# Editing a minibinder against the Thermofilaceae protein MA03_08005

The target, putative HTH-type transcriptional regulatory protein MA03_08005 (possibly one domain of it): MTEEKPRHASPLYVKLPESEYCIDYILVAEKNVVLAKESDDASKITPGTANTLKTIADFLDALPIILSNKISGEKLEESIVYSRHNIPVVSHETFKHLFTGGRAPLIYFSHGGVYVKVRGKKLKELREKMGLSRGELAWRIGVSNKAIVNYEEGESDVSLDVAWKLEKLFGDVIFEEVSTESLKEIFNEKIKAPDSEPRDAILRSVFIELRSYGFKNYVFSKVPFDAGVKFAREKINVKIAIKEESSSKDIMIASKVSEHTHTPLVVIANTLDEVGDEENLVVVKSKDPRKVRDAILNIFKREGQQVHFQ

The starting design, a 65-residue minibinder: MSKLTQDPERLLDMYDNLSDENIDEAIELAKMLVEEVDKMPSPPFRNPLIKLISKQRIKEMEARR

A model of the two together, with the target as the first chain:
């Protein structure tokens, strides 16, 4: 059994009400937000659910993950990353490795094949210490010289057969471990810009103006936020979630997610009693689009001056 | 417990040298290895590799039958 390392002192998660949202858990550890959807069989995750999950993940700069017991009726193996709609699918045991610091190899399915991610620089270092040219290594493991160059420069991952031969030669130090960063690299499909317009006239007016300032606008369904605006340039990355007038229960859930994801929340409501401004929560008690816009811009100015990148 | 679970490198080498005459026996041995690999005292990266290679070989051999 591998030795596990604690990843942090206080991993916090939010469990969302079942069947209302496309997200079951939100986890925050150090600098990573992970959005997890549970499924009994990942093959049953629809494209619509996947797109909703990807959209909120893009807004939050988060990693979407499907936690599942099966895919297409077959039990998931520990330490293997599967794919559904280009979202990583893992067993609960593999998911735990992302946060415990346990050593798990990054083995993943892609396009009908199985691949292993290697540490290309480490591979080059150890090959050279053994006195092997790239051609000699290529000959020993049955690949082309170009393949060795690609492995060492991080341009290609290795097949199972190649991984086995490399493990016999160099041991396991050349293999990459499962991490949120490595999963983001493998499952790096760019999300199409949201092009849905808000149904609410106040938000529609605000979004038009904010888009002219360079904000990217988001409209959500099946998540605790109704909308979001995001401004991302090379040195600034500010995101602001928006919740429209709704029940106290729904606002409390949104506020909890806002706190755990460190995403400021603007609530548009006429009926909230005595809710003052909080560290991450601003209540706008007006249906005037200009007051909503100004609340968003004030948060942007505050966050843009105090943004901590990474 | 067979000797193959004590030396899975030998079993994996056998897969590369199988003839069609031995394919049913090879499939049965590979299935045994898949079921027993989790009991092997091996480094953490090695056991998943052995297990997946064995499963891949089973599918390839079954397609040849």
């Amino acid at each position: 059994m591998t030795e596990e390392k604690p990843r942090h002192a206080s991993p916090l998660y939010v469990k969302l009400p079942e069947s209302e949202y496309c997200i079951d858990y939100i986890l925050v550890a150090e600098k990573n937000v992970v959005l997890a959807k549970e499924s009994d069989d990942a093959s049953k995750i629809t494209p619509g659910t996947a797109n909703t999950l990807k959209t909120i993940a893009d807004f939050l700069d988060a990693l979407p993950i499907i936690l599942s017991n099966k895919i297409s009726g077959e039990k998931l193996e520990e330490s293997i990353v599967y794919s559904r709609h280009n979202i990583p699918v893992v067993s609960h045991e593999t998911f735990k490795h992302l946060f415990t610091g346990g050593r798990a190899p990054l083995i993943y399915f892609s396009h009908g094949g199985v691949y292993v991610k290697v540490r290309g620089k480490k591979l080059k270092e150890l090959r050279e210490k053994m006195g092997l040219s790239r051609g000699e290594l290529a000959w020993r493991i049955g690949v082309s010289n170009k393949a060795i160059v690609n492995y060492e420069e991080g341009e290609s991952d290795v097949s199972l057969d190649v991984a086995w031969k490399l493990e016999k030669l160099f041991g396991d130090v050349i293999f990459e471990e499962v991490s949120t960063e490595s999963l983001k690299e493998i499952f790096n499909e760019k999300i199409k810009a949201p092009d849905s317009e808000p149904r609410d006239a106040i938000l529609r007016s605000v979004f038009i103006e904010l888009r002219s300032y360079g904000f990217k606008n988001y409209v959500f369904s099946k998540v605790p936020f109704d909308a979001g605006v995001k401004f991302a340039r090379e040195k600034i990355n500010v995101k602001i979630a928006i919740k429209e007038e709704s029940s106290s229960k729904d606002i409390m859930i949104a506020s909890k997610v806002s706190e755990h994801t460190h995403t400021p929340l603007v609530v548009i409501a006429n009926t909230l009693d005595e809710v003052g401004d909080e560290e991450n929560l601003v209540v706008v008690k007006s249906k005037d689009p200009r007051k909503v816009r100004d609340a968003i811009l004030n948060i942007f100015k505050r966050e843009g001056q105090q943004v901590h990148f990474q | 417990m067979s000797k193959l679970t004590q030396d899975p490198e030998r079993l994996l080498d056998m897969y590369d040298n199988l003839s069609d005459e031995n394919i049913d026996e090879a499939i049965e041995l590979a299935k045994m290895l898949v079921e027993e690999v989790d009991k092997m005292p091996s480094p953490p990266f090695r056991n998943p590799l052995i297990k997946l290679i064995s499963k891949q070989r089973i599918k390839e051999m079954e397609a040849r039958r």

The site combined a target helix bearing L160, A163 and W164 with a neighboring hydrophobic surface formed by I80, P105, I107 and F175. Around these lay the acidic E77, D161, E167 and D172. The starting binder met this surface mainly through its third helix, with a small contact from its first.

All structures and outcomes here were computed by a predictive model, and none was checked by experiment. Each round edited the working design, the best obtained up to that point.

## Round 1: L to K at position 49, R to N at position 57

On the binder's third helix, L49 rested against target A163 and R57 formed a salt bridge with target D161. Predicted affinity was far lower after the edits, and both were dropped. The model could no longer place the binder with confidence. Putting a charge into a nonpolar contact and removing an ion pair could each have been costly.

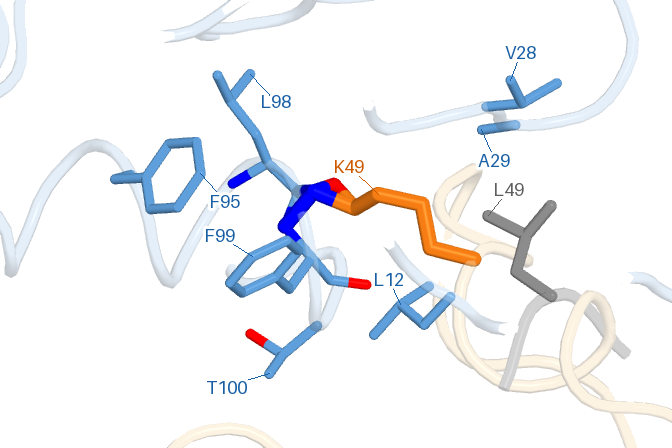
L to K at position 49, with the old binder laid onto the new pose, the old side chain gray, the new one orange, and target residues including F95, L98 and F99 blue. Each close-up shows one of several predicted models, with close polar atoms joined by dashes; the text goes by what most predictions agree on, which may be fewer bonds.

## Round 2: P to L at position 48, R to M at position 57

Binder P48 lay against target S79, while R57 paired with target D161. By the model, this variant was much less likely to bind, so the starting design stayed. No reliable pose emerged. Methionine could not have kept the salt bridge, which may have mattered, but its effect could not be separated from the leucine's.

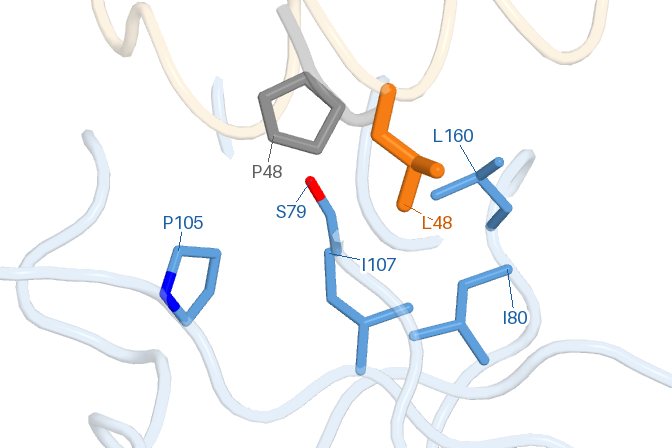
P to L at position 48, with target S79, I80, P105 and I107.

## Round 3: R to V at position 46, L to Y at position 52

Binder R46 lay along target W164 and paired with E167, and binder L52 nestled among target I80, I107 and L160. The edits gave far lower predicted affinity and were discarded. The pose was again uncertain. Valine lacked the reach and charge for the salt bridge, and tyrosine may have been too bulky or polar for the aliphatic pocket.

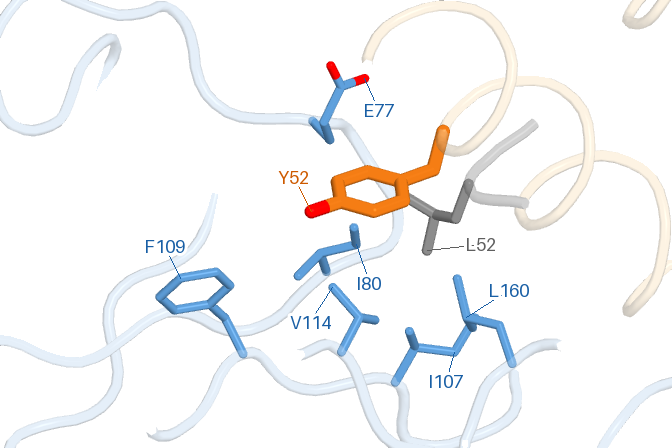
L to Y at position 52, with target I80, I107, F109 and L160.

## Round 4: M to L at position 40, P to Q at position 48

M40 sat in a binder loop without a consistent target contact, and P48 touched target S79. Predicted affinity came out far higher, and both edits entered the working design. L40 made no regular contact either, whereas Q48 hydrogen-bonded to the backbone of target E78 and leaned on I107. These contacts, or the removal of a proline from the helix, could explain the gain, although neither edit was tried alone.

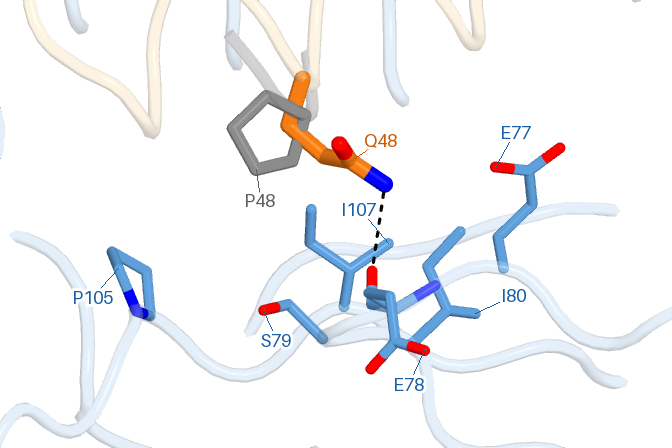
P to Q at position 48, with target E78, S79 and I107.

## Round 5: F to M at position 45, R to M at position 57

Binder F45 now sat among target P105, I107, V116, E167, D172 and F175, and R57 still paired with target D161. The model made this variant far less likely to bind, and it was set aside.

M45 lost I107, V116 and E167, lying instead toward target R103, A104 and E177, while M57 found no lasting partner. Binder E9 and L49 also came off target W164, and binder K51 lost its salt bridge to target E77. Either edit could have loosened the interface.

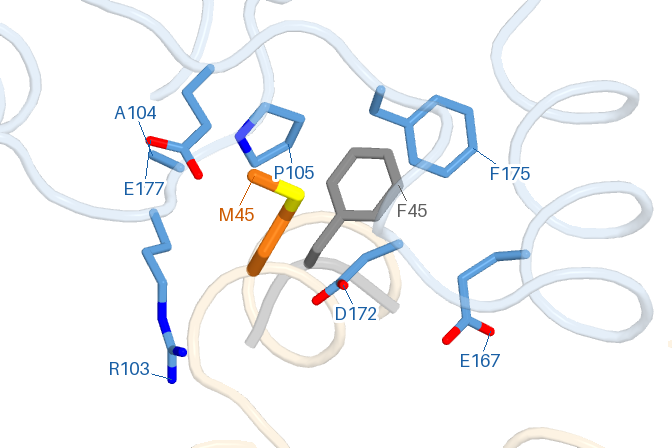
F to M at position 45, with target R103, P105, D172 and F175.

## Round 6: E to K at position 60

E60, farther along the binder's third helix, had no persistent contact with the target. Reversing its charge lowered predicted affinity, so the edit was not kept. K60 also stayed clear, while binder F45 lost target V116 and binder Q48 lost target I107. The effect was presumably indirect, and the contacts did not reveal its cause.

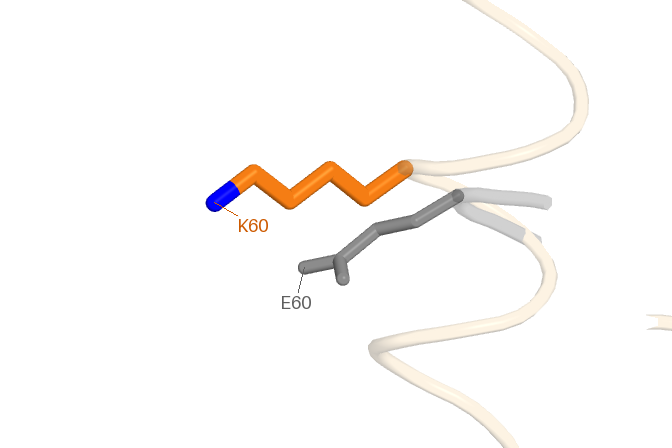
E to K at position 60, with no target residue near enough to draw.

## Round 7: F to M at position 45

This time only binder F45 changed, in its pocket around target P105, I107, V116 and F175. Predicted affinity was much lower, and phenylalanine stayed. Methionine retained only target P105 and D172. The broad, rigid ring probably filled this pocket in a way that a flexible chain could not. This edit might therefore have sufficed for the loss in round 5.

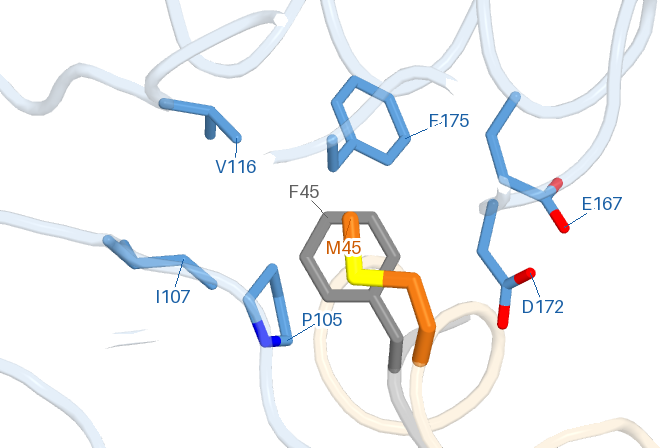
F to M at position 45, with target P105, I107, V116 and F175.

## Round 8: T to V at position 5

T5, in the binder's first helix, did not regularly touch the target. With valine there, the design was more likely to bind, by the model, and became the working design.

V5 had no consistent contact itself. However, binder P8 reached target W164, binder E9 left that ring for a salt bridge with target K168, and binder L52 met target E77. Binder F45 lost target E167, and Q48 lost its backbone hydrogen bond. Swapping a hydroxyl for a methyl may have resettled the first helix against the target.

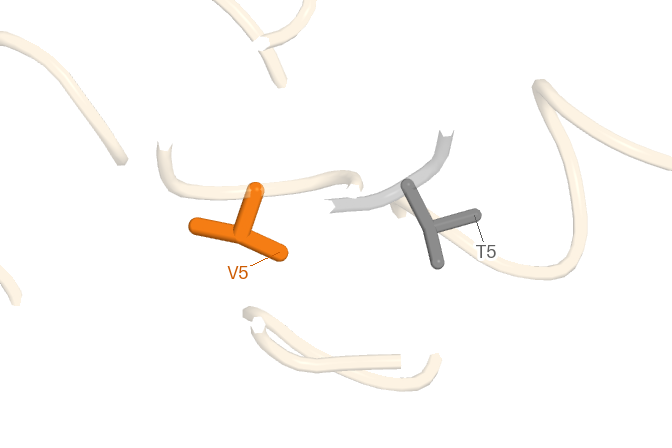
T to V at position 5, with the old binder laid onto the new pose and no target residue near enough to draw.

## Round 9: Q to Y at position 48, L to I at position 52

By now binder Q48 only grazed target S79, while L52 contacted target E77, I80, I107 and L160. The pair lowered predicted affinity and was rejected. Y48 hydrogen-bonded to target H97 and lay against A104 and P105, and I52 gained target S79 but lost I107. The branching of isoleucine may have fitted the pocket less well, or the tyrosine may have shifted the helix despite its new contacts.

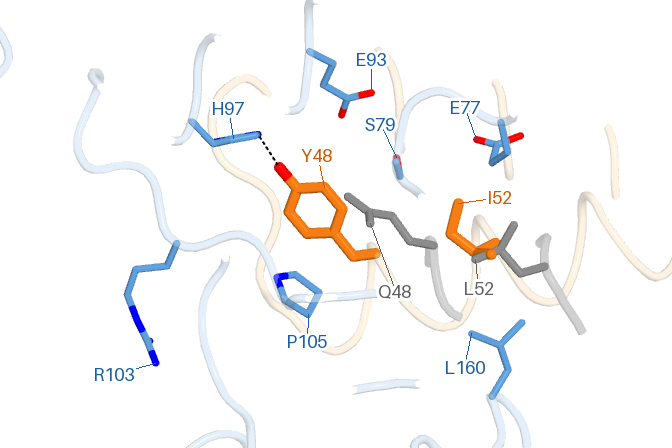
Q to Y at position 48 and L to I at position 52, with target S79, H97, P105 and L160.

## Round 10: P to F at position 8, E to K at position 60

Binder P8 touched target W164, and E60 remained without a target partner. Predicted affinity was higher, and both edits were carried forward. F8 packed against W164, which binder V5 now reached as binder L12 drew back. K60 made no stable contact.

Aromatic packing on the tryptophan was a plausible reason, especially as K60 alone had been unfavorable in round 6. That was in an earlier design, though, and F8 was never tested without K60.

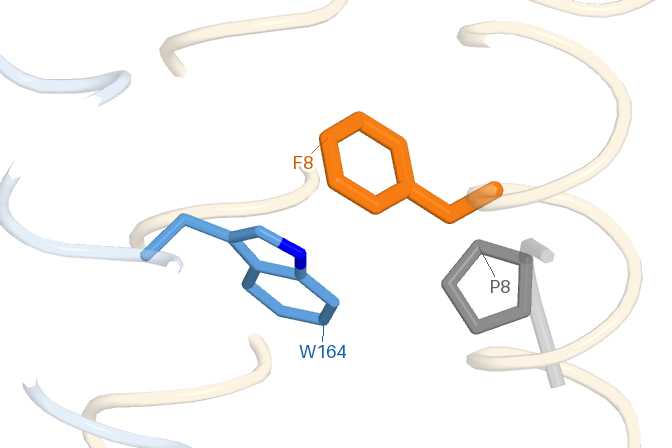
P to F at position 8, with target W164.

## Round 11: L to E at position 12, I to R at position 50

Binder L12 just brushed target W164, while I50 packed against it. The edited binder was far less likely to bind, by the model, and the working design stood. E12 and R50 both contacted W164, but V5 and F8 no longer did. Binder F45 traded target I107 for R103 and A104, and binder L49 gained target F175. Bringing charged groups into the nonpolar cluster around the tryptophan probably disturbed it, though the blame could not be divided.

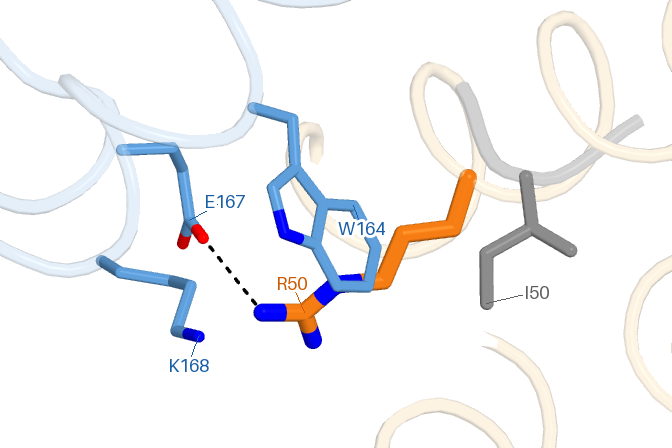
I to R at position 50, with target W164, E167 and K168.

## Round 12: E to Q at position 9

Binder E9 formed a salt bridge with target K168. Removing the charge left predicted affinity essentially unchanged, and glutamate was retained. Q9 only skimmed K168, suggesting that this ion pair contributed little, perhaps because water competed for both charges.

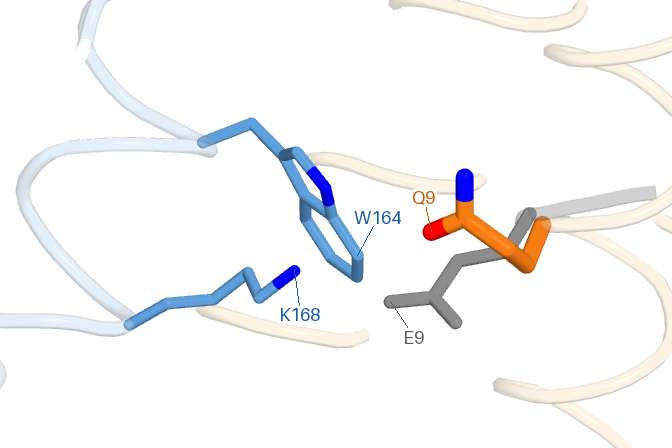
E to Q at position 9, with target W164 and K168.

## Round 13: P to S at position 44, N to A at position 47

Neither P44, in a binder loop, nor N47, in the third helix, held a regular target contact. By the model, the variant was about as likely to bind as before, and it was not adopted. S44 and A47 likewise stayed off the target, which probably explained the tolerance.

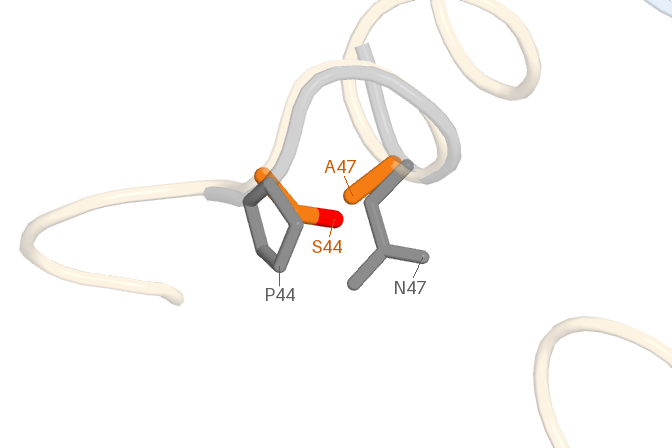
P to S at position 44 and N to A at position 47, with no target residue near enough to draw.

## Round 14: F to W at position 8

Binder F8 lay against target W164, as did V5. The larger ring gave lower predicted affinity, so phenylalanine remained. W8 still touched W164 and binder I53 gained target D161, but V5 lost its contact. The extra bulk may have crowded the valine away.

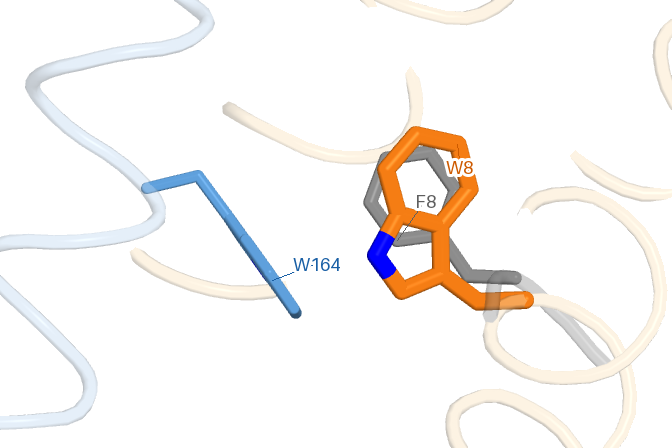
F to W at position 8, with target W164.

## The final design and what the target wanted

The best design came from round 10 and had far higher predicted affinity than the start. It carried T to V at position 5, P to F at position 8, M to L at position 40, P to Q at position 48 and E to K at position 60.

Its sequence: MSKLVQDFERLLDMYDNLSDENIDEAIELAKMLVEEVDKLPSPPFRNQLIKLISKQRIKKMEARR

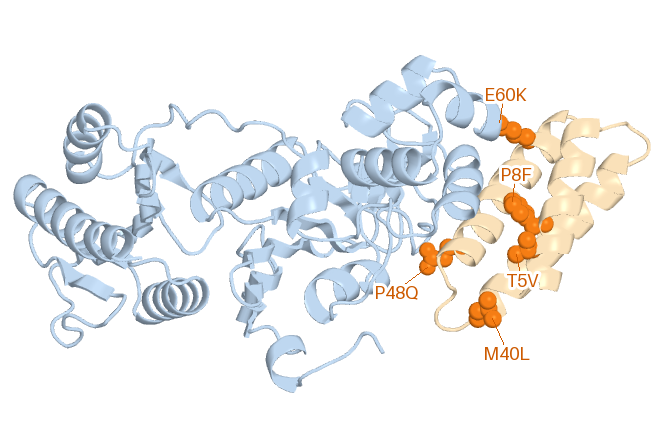
The final complex, with the target pale blue, the binder pale orange and the side chains that differ from the start as orange spheres.

The predictions favored a hydrophobic face on the binder's third helix: phenylalanine at 45 for the target's P105, I107 and F175 pocket, leucine at 52 against target I80, I107 and L160, and aliphatic residues at 49, 50 and 53 over target L160, A163 and W164. The best design also covered W164 with V5 and F8 from the first helix. Around this core, binder R46 paired with target E167, K51 and K55 with target E77, and R57 with target D161, although none of these salt bridges was tested alone.

The predictions disfavored methionine at binder position 45 and tryptophan at 8. They also went against every paired edit that put charge at 49 or at 12 and 50, replaced L52, or removed R46 or R57. Glutamine at 48 with leucine at 40 was strongly preferred to the starting pair, while positions 9, 44 and 47 tolerated the edits tried.